Side-chain swaps in a nanobody against a bacterial VOC domain-containing protein

Target, a bacterial VOC domain-containing protein: MLISRIDHISIAVEDHARAERFFRDVLGVVPGMEGSDPITKFFWQVFSAGDLSRLEIISPTGPGSFLDGFLKSRQGGVHHITFQTPDIARAMDHLKKNGVPFFGYHEYAEWYWKELFIHPRDAFGVLIQIAEFNANDWLSNDVKLPEGTKWRVDGTETGATLTLAHPGGGKASVTLDRQEIAELIAALKKCS

Starting nanobody, numbered sequentially like the target: EVQLQASGGGLVQAGGSLRLSCAASRSISGSFLRGWYRQAPGKQRELVASIFGKDDTYYPDSVKGRFAISRDNAENTVYLQMNSLKPEDTAVYYCNTFNLGLEDFWGQGTQVTVSS

Predicted complex (target, then binder):
Amino acid sequence: MLISRIDHISIAVEDHARAERFFRDVLGVVPGMEGSDPITKFFWQVFSAGDLSRLEIISPTGPGSFLDGFLKSRQGGVHHITFQTPDIARAMDHLKKNGVPFFGYHEYAEWYWKELFIHPRDAFGVLIQIAEFNANDWLSNDVKLPEGTKWRVDGTETGATLTLAHPGGGKASVTLDRQEIAELIAALKKCS
Amino acid sequence: EVQLQASGGGLVQAGGSLRLSCAASRSISGSFLRGWYRQAPGKQRELVASIFGKDDTYYPDSVKGRFAISRDNAENTVYLQMNSLKPEDTAVYYCNTFNLGLEDFWGQGTQVTVSS
């Protein structure tokens, strides 16, 4: 399989703060990682939905941004769609075999991110990014359960349930028997 | 605004070579996708070569091994070296520059005619 899922839609906007309020406060997406690039002069911010799909908002940080042309006659719009692949080398081979042009292969080792692009002319008007990455590396450290903690432990008759905040606004849980609880405690003590 | 000026077309016998040039009106960084397209009468415009950065190139099977795209280090000009030319390579050749801000710039065409 060449594509695992649609990872995110990137929306370029003139007014980042207004767009953030709309998507976060009205539509309810959960904020994640953010950053900026002073060379290309843009700010980016990723948000998560409940199914781990993501929305990205990108905006100029000043004149000369690579987004200036895109935003010249519009307040915003879909800039690109990102597909996640488990193996970008195999994805490239598949694109070559099917005669699909692509460009911009690059590995950002510090983020475990590999990417390539398909020009809109070869993709029905959409700039496509194909990326290999670990989705968890892009999650905000601010993800918490509704009660404001990173985890919760609830006892049961035969063990415990450990619940963690899920970056899409949900929860991930694992049920542990008493032996597994003892093993987890020992493992955690080694890190203290 | 970027303006592109293509040159180097002409008439050549089959088996011959031509080198096309595409000069940009200002410096274009290696973060742009530069390319050559061609359009024969009655046909759709088709990509024949592209380059991103220093050496990230693409060629369709119809020209692979015969055409080579390159760029100068001054960042203004891309070249298309066309070898082993065939009559079916006859077309108007257009250069193109695209950036990830989705800006798309085209040069005026240059005619290449390959006689049998």

All structures and binding effects reported here were predicted by computation, and none was measured.

The first design combined F52R in CDR2 with F98S in CDR3, and greatly weakened predicted affinity relative to the starting nanobody, which remained the reference. Binder F52 had packed against target F103 and G104, and binder F98 against target F103, H119 and P120. The variant could not be placed reliably. Removing both rings probably stripped nonpolar cover from target F103, although the two effects could not be separated.

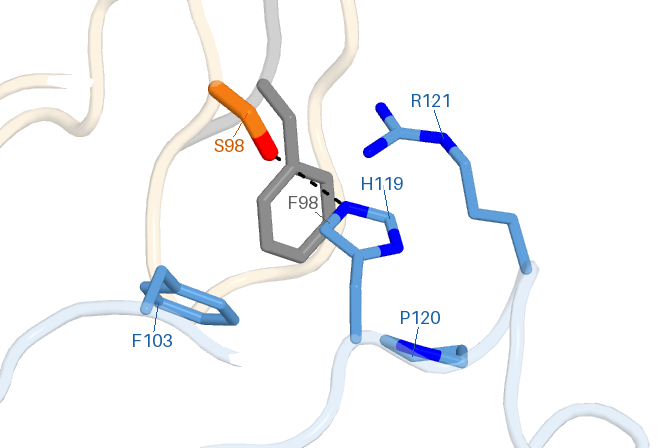
F98S near target F103, H119, P120 and R121, with the old side chain in gray, the new one in orange and target residues in blue. Only one of the repeated predictions is pictured each time, with dashes for its possible hydrogen bonds; the text goes by what most predictions agree on, which may be fewer bonds.

For G101L in CDR3, binding was expected to fall sharply. Binder G101 had only grazed target F66, F70 and H79, and the leucine variant had no dependable binding geometry. The loop may pass too close to the target here to accommodate a side chain, or may need a backbone conformation that glycine favors.

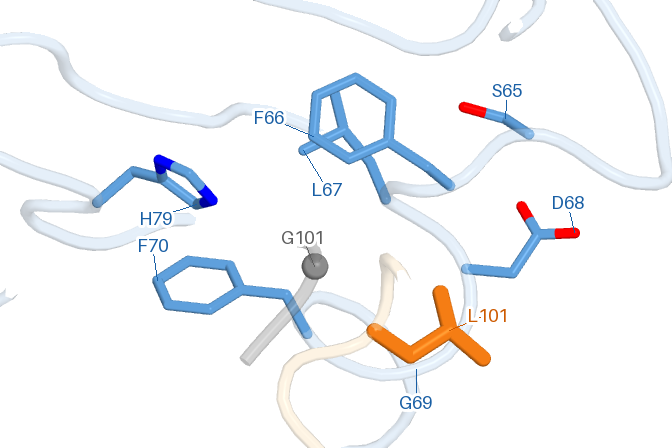
G101L laid onto the earlier pose, near target F66, F70 and H79.

L100Y in CDR3 was predicted to be about neutral and was not adopted. Like the leucine, the tyrosine packed against target F66, F103 and F117, and its backbone hydrogen-bonded to target H79. Contact with target L127 passed to binder F98, while binder L33 lost target H119. This largely aromatic site apparently had room for a ring.

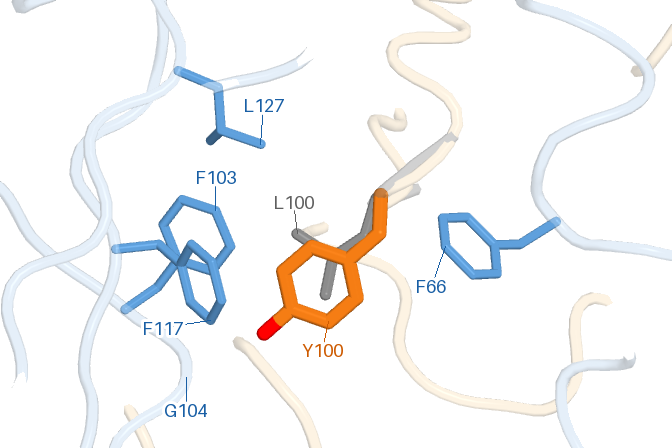
L100Y among target F66, F103, F117 and L127.

Pairing L33F in CDR1 with L100N put computed binding far below the reference, with no reliable pose. Binder L33 had rested on target F103 and H119, and binder L100 among target F66, F103, F117 and L127. A small polar amide would suit that hydrophobic cluster poorly, but crowding by the new ring at binder position 33 could also have contributed.

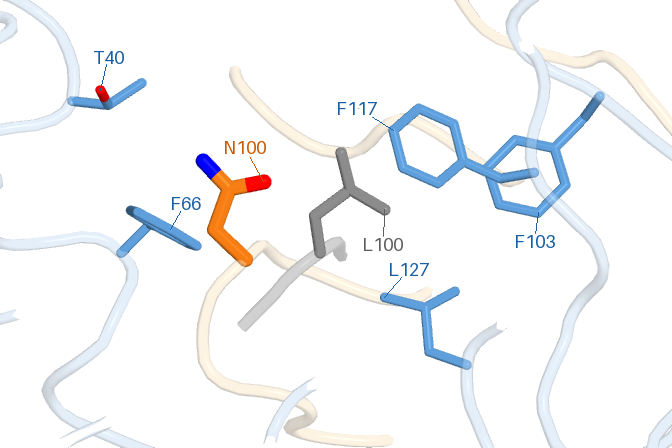
L100N laid onto the earlier pose, near target F66, F103, F117 and L127.

After L102P in CDR3, predicted affinity was much lower. The leucine had packed against target F70, H79 and L127, whereas the proline variant found no convincing placement. Proline has less reach and restricts the backbone, and either property could have disrupted the fit.

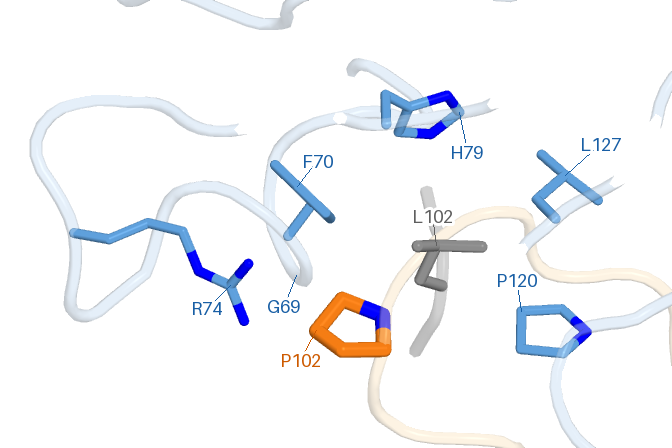
L102P near target F70, H79, P120 and L127.

F52E alone greatly reduced predicted affinity. The glutamate still lay against target F103 and G104, and it added a hydrogen bond to the G104 backbone, while binder D56 lost its own bond there. Binder D104 gained a hydrogen bond to target H119, but binder L33 and Y37 lost packing on target H119 and R121, respectively. The new polar contacts apparently could not compensate for replacing a ring with a charge beside target F103.

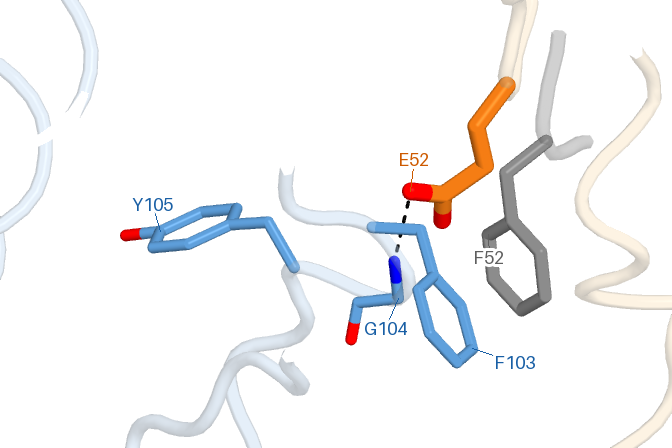
F52E beside target F103, G104 and Y105.

With D56R in CDR2 and L100V together, binding was expected to drop steeply, and the pose was uncertain. Binder D56 had hydrogen-bonded to the backbone of target G104, an arrangement that a long, positive arginine would be unlikely to reproduce. Valine would reach less far than leucine toward target F66, F103, F117 and L127. Either swap could have caused the loss.

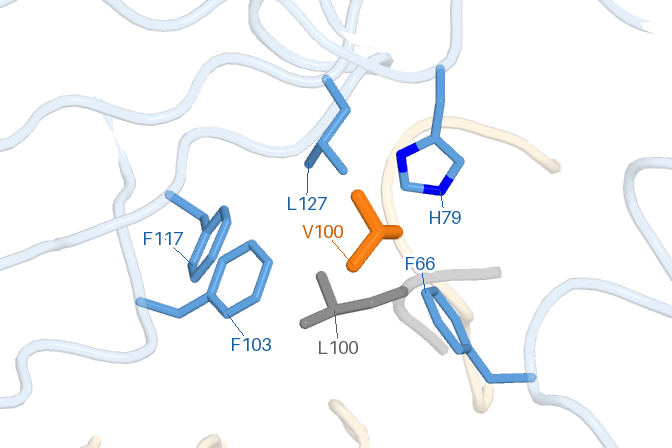
L100V laid onto the earlier pose, near target F66, F103, F117 and L127.

L102D produced a large predicted loss. The aspartate kept contact with target F70 but gave up the leucine's packing on target H79 and L127. A short, charged side chain probably covered this mostly nonpolar surface poorly and was costly to remove from water.

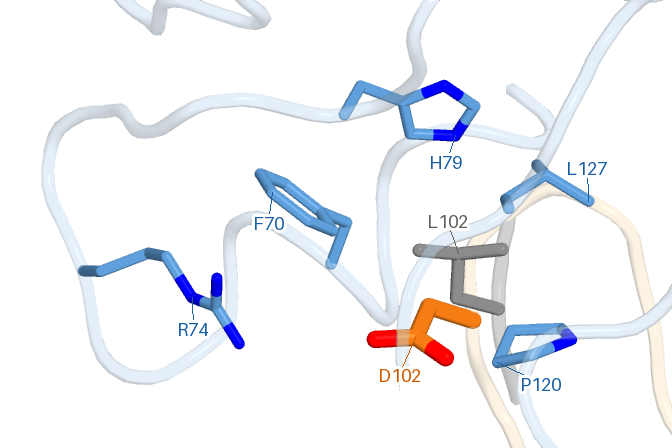
L102D near target F70, H79 and L127.

The combination of Y58F in CDR2 and L102F placed above the reference in predicted binding and replaced it. Without its hydroxyl, binder residue 58 lost a hydrogen bond to the backbone of target G99, but packed against target V100 as well as P101. Binder F102 retained target F70, H79 and L127 and also reached P120. Broader nonpolar packing was a plausible cause at both sites, and neither swap was tested alone.

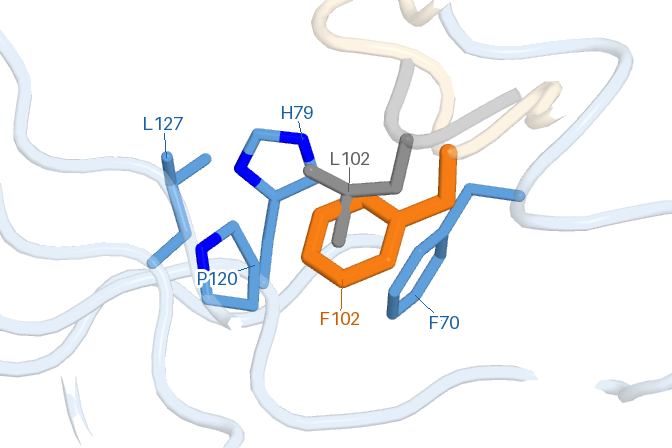
L102F among target F70, H79, P120 and L127.

After F98Q, computed affinity was far below that of the new reference. The glutamine packed against and hydrogen-bonded to target H119, but lost the ring's contact with target P120. Binder N96 also lost its hydrogen bond to target R121, and binder L100 its packing on target F117. The ring may therefore have supported neighboring contacts in addition to making its own.

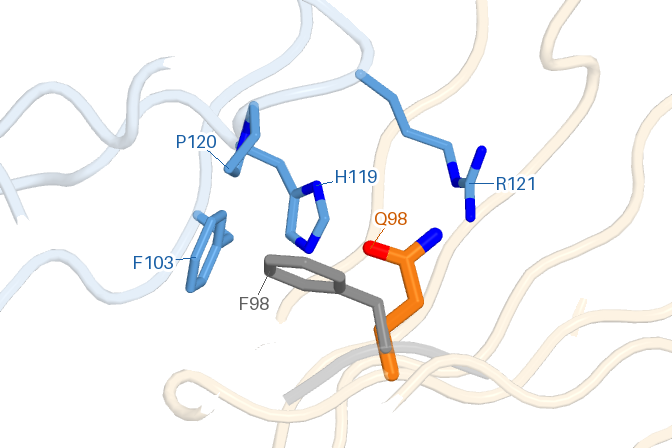
F98Q near target F103, H119, P120 and R121.

L33H with F52G markedly weakened predicted affinity. Both original residues had packed against target F103, and neither replacement held a lasting contact. The nanobody shifted, bringing binder F58 onto target F102 and binder F98 onto target F103, while binder D56 lost its bond to target G104 and binder F98 left target P120. The two original side chains probably helped set the binding orientation, though their separate roles were unresolved.

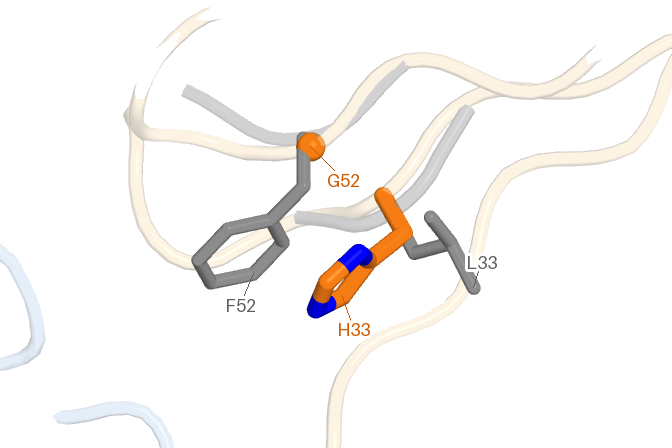
L33H and F52G, with the old binder laid onto the new pose and no target residue close enough to be drawn.

For F32D in CDR1, binding was expected to rise, and this design became the reference. Neither the phenylalanine nor the aspartate made persistent contact with the target, so the contacts did not explain the gain. An indirect effect on loop shape or charge was possible.

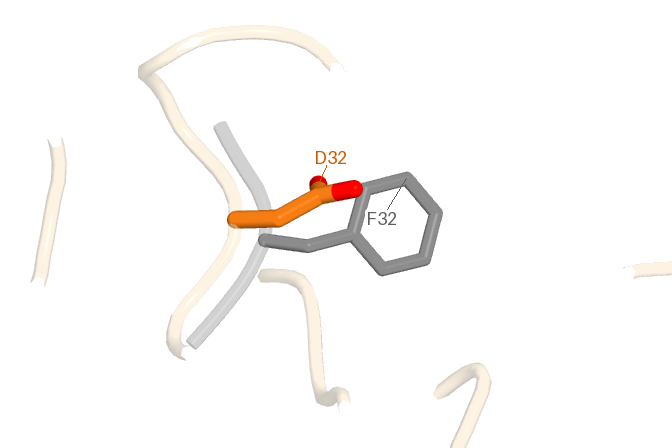
F32D, with no target residue close enough to be drawn.

F98W with L100F gave a predicted gain, and both swaps were carried into the reference. Binder W98 kept the packing on target H119 and P120, extended it to target F103 and L127, and hydrogen-bonded to H119. Unlike the earlier glutamine, tryptophan offered a hydrogen-bond donor on a broad ring. Binder F100 preserved the leucine's contacts with target F66, F103, F117 and L127 and its backbone bond to target H79. The added contacts belonged to W98, but better filling by F100 could also have mattered.

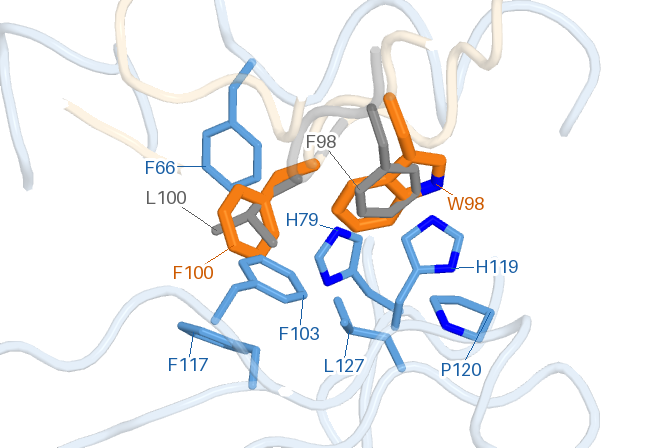
L100F and F98W against target F66, H79, F103, F117, H119, P120 and L127.

D56S with N96Q in CDR3 placed below the reference in computed binding. Binder D56 by now packed against target F103 and hydrogen-bonded to the backbones of target G104 and Y105, whereas serine only brushed G104. Binder N96 had hydrogen-bonded to target R121, which the longer glutamine scarcely reached. Both polar contacts seemed sensitive to side-chain length, although the loss could not be assigned to either.

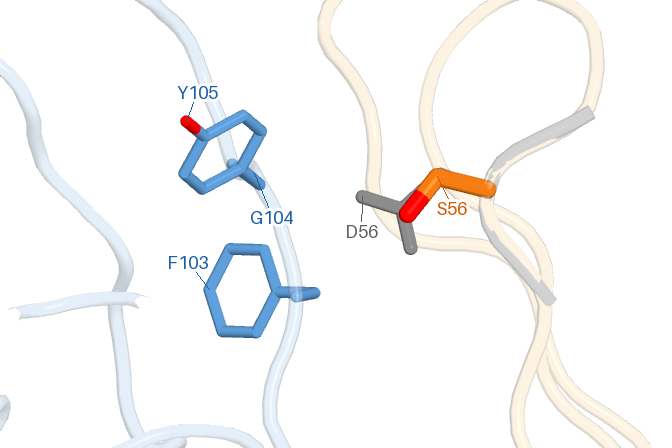
D56S near target F103, G104 and Y105.

After F102T, predicted affinity was much lower. The threonine gave up the ring's packing on target F70, H79, P120 and L127 and made only glancing contact with target R74. Binder F100 lost target F117 and its backbone bond to target H79, and binder W98 lost its bond to target H119. New contacts from binder Y37, F58 and D104 to target R121, F102 and H119, respectively, did not compensate. As with proline and aspartate, a small side chain here probably left CDR3 poorly anchored.

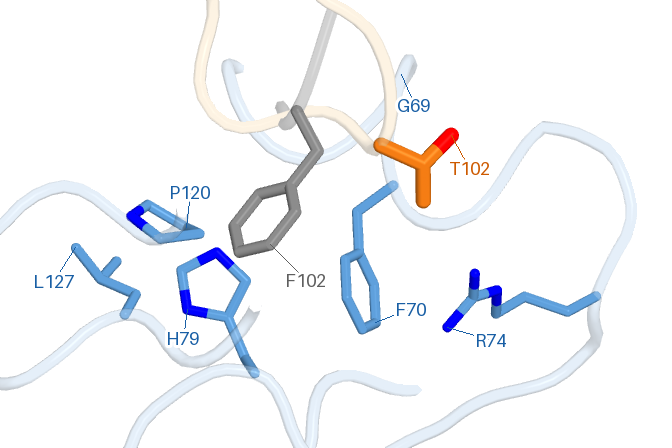
F102T near target F70, R74, H79, P120 and L127.

L33P with G101F severely weakened predicted affinity and left no trustworthy pose. Binder L33 had packed against target F103 and H119, and binder G101 in this reference formed backbone-to-backbone hydrogen bonds with target F66 and F70. So close an approach would leave little room for a ring, consistent with the G101L result, although proline could also have distorted CDR1.

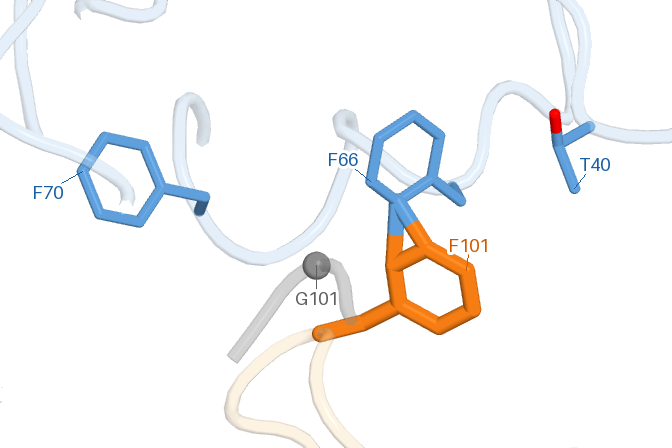
G101F near target T40, F66 and F70.

The best design overall carried F32D, Y58F, F98W, L100F and L102F. Its predicted binding was far better than that of the starting nanobody, and its interface was modelled with confidence.

Its sequence was: EVQLQASGGGLVQAGGSLRLSCAASRSISGSDLRGWYRQAPGKQRELVASIFGKDDTFYPDSVKGRFAISRDNAENTVYLQMNSLKPEDTAVYYCNTWNFGFEDFWGQGTQVTVSS

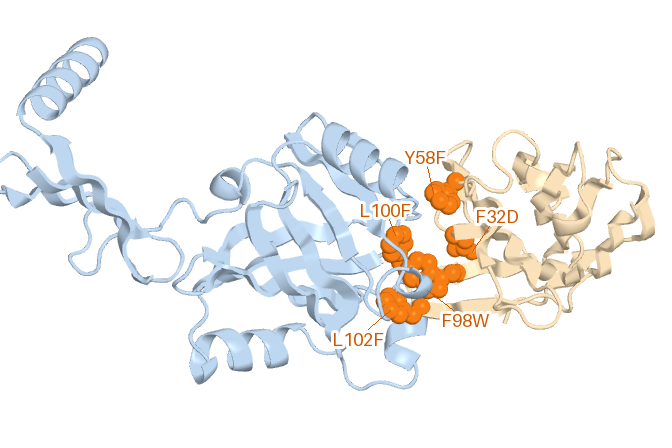
The whole final complex, with the target in pale blue, the binder in pale orange and side chains that differ from the start as orange spheres.

For this target, the predictions favored large hydrophobic side chains at binder positions 98, 100 and 102. Tryptophan at 98 spanned target F103, H119, P120 and L127. Phenylalanine at 100 sat among target F66, F103, F117 and L127, where leucine and tyrosine were also tolerated. Phenylalanine at 102 covered target F70, H79, P120 and L127. Between the last two, glycine at 101 appeared necessary for the backbone to approach the target.

Around this core, the predictions favored keeping binder L33 and F52 against target F103, binder F58 on target V100 and P101, and binder D56 at the backbone of target G104 and Y105, although positions 33, 56 and 58 were only changed in pairs. Target R121 was met by hydrogen bonds from binder Y37 and N96 and a salt bridge from binder D104, while binder E103 paired with target K72; of these, only N96 was varied. Aspartate was preferred at binder position 32, away from the contacts. The predictions argued against small or polar replacements at binder positions 52, 98 and 102, bulk at 101, and giving up aromatic packing to gain a hydrogen bond.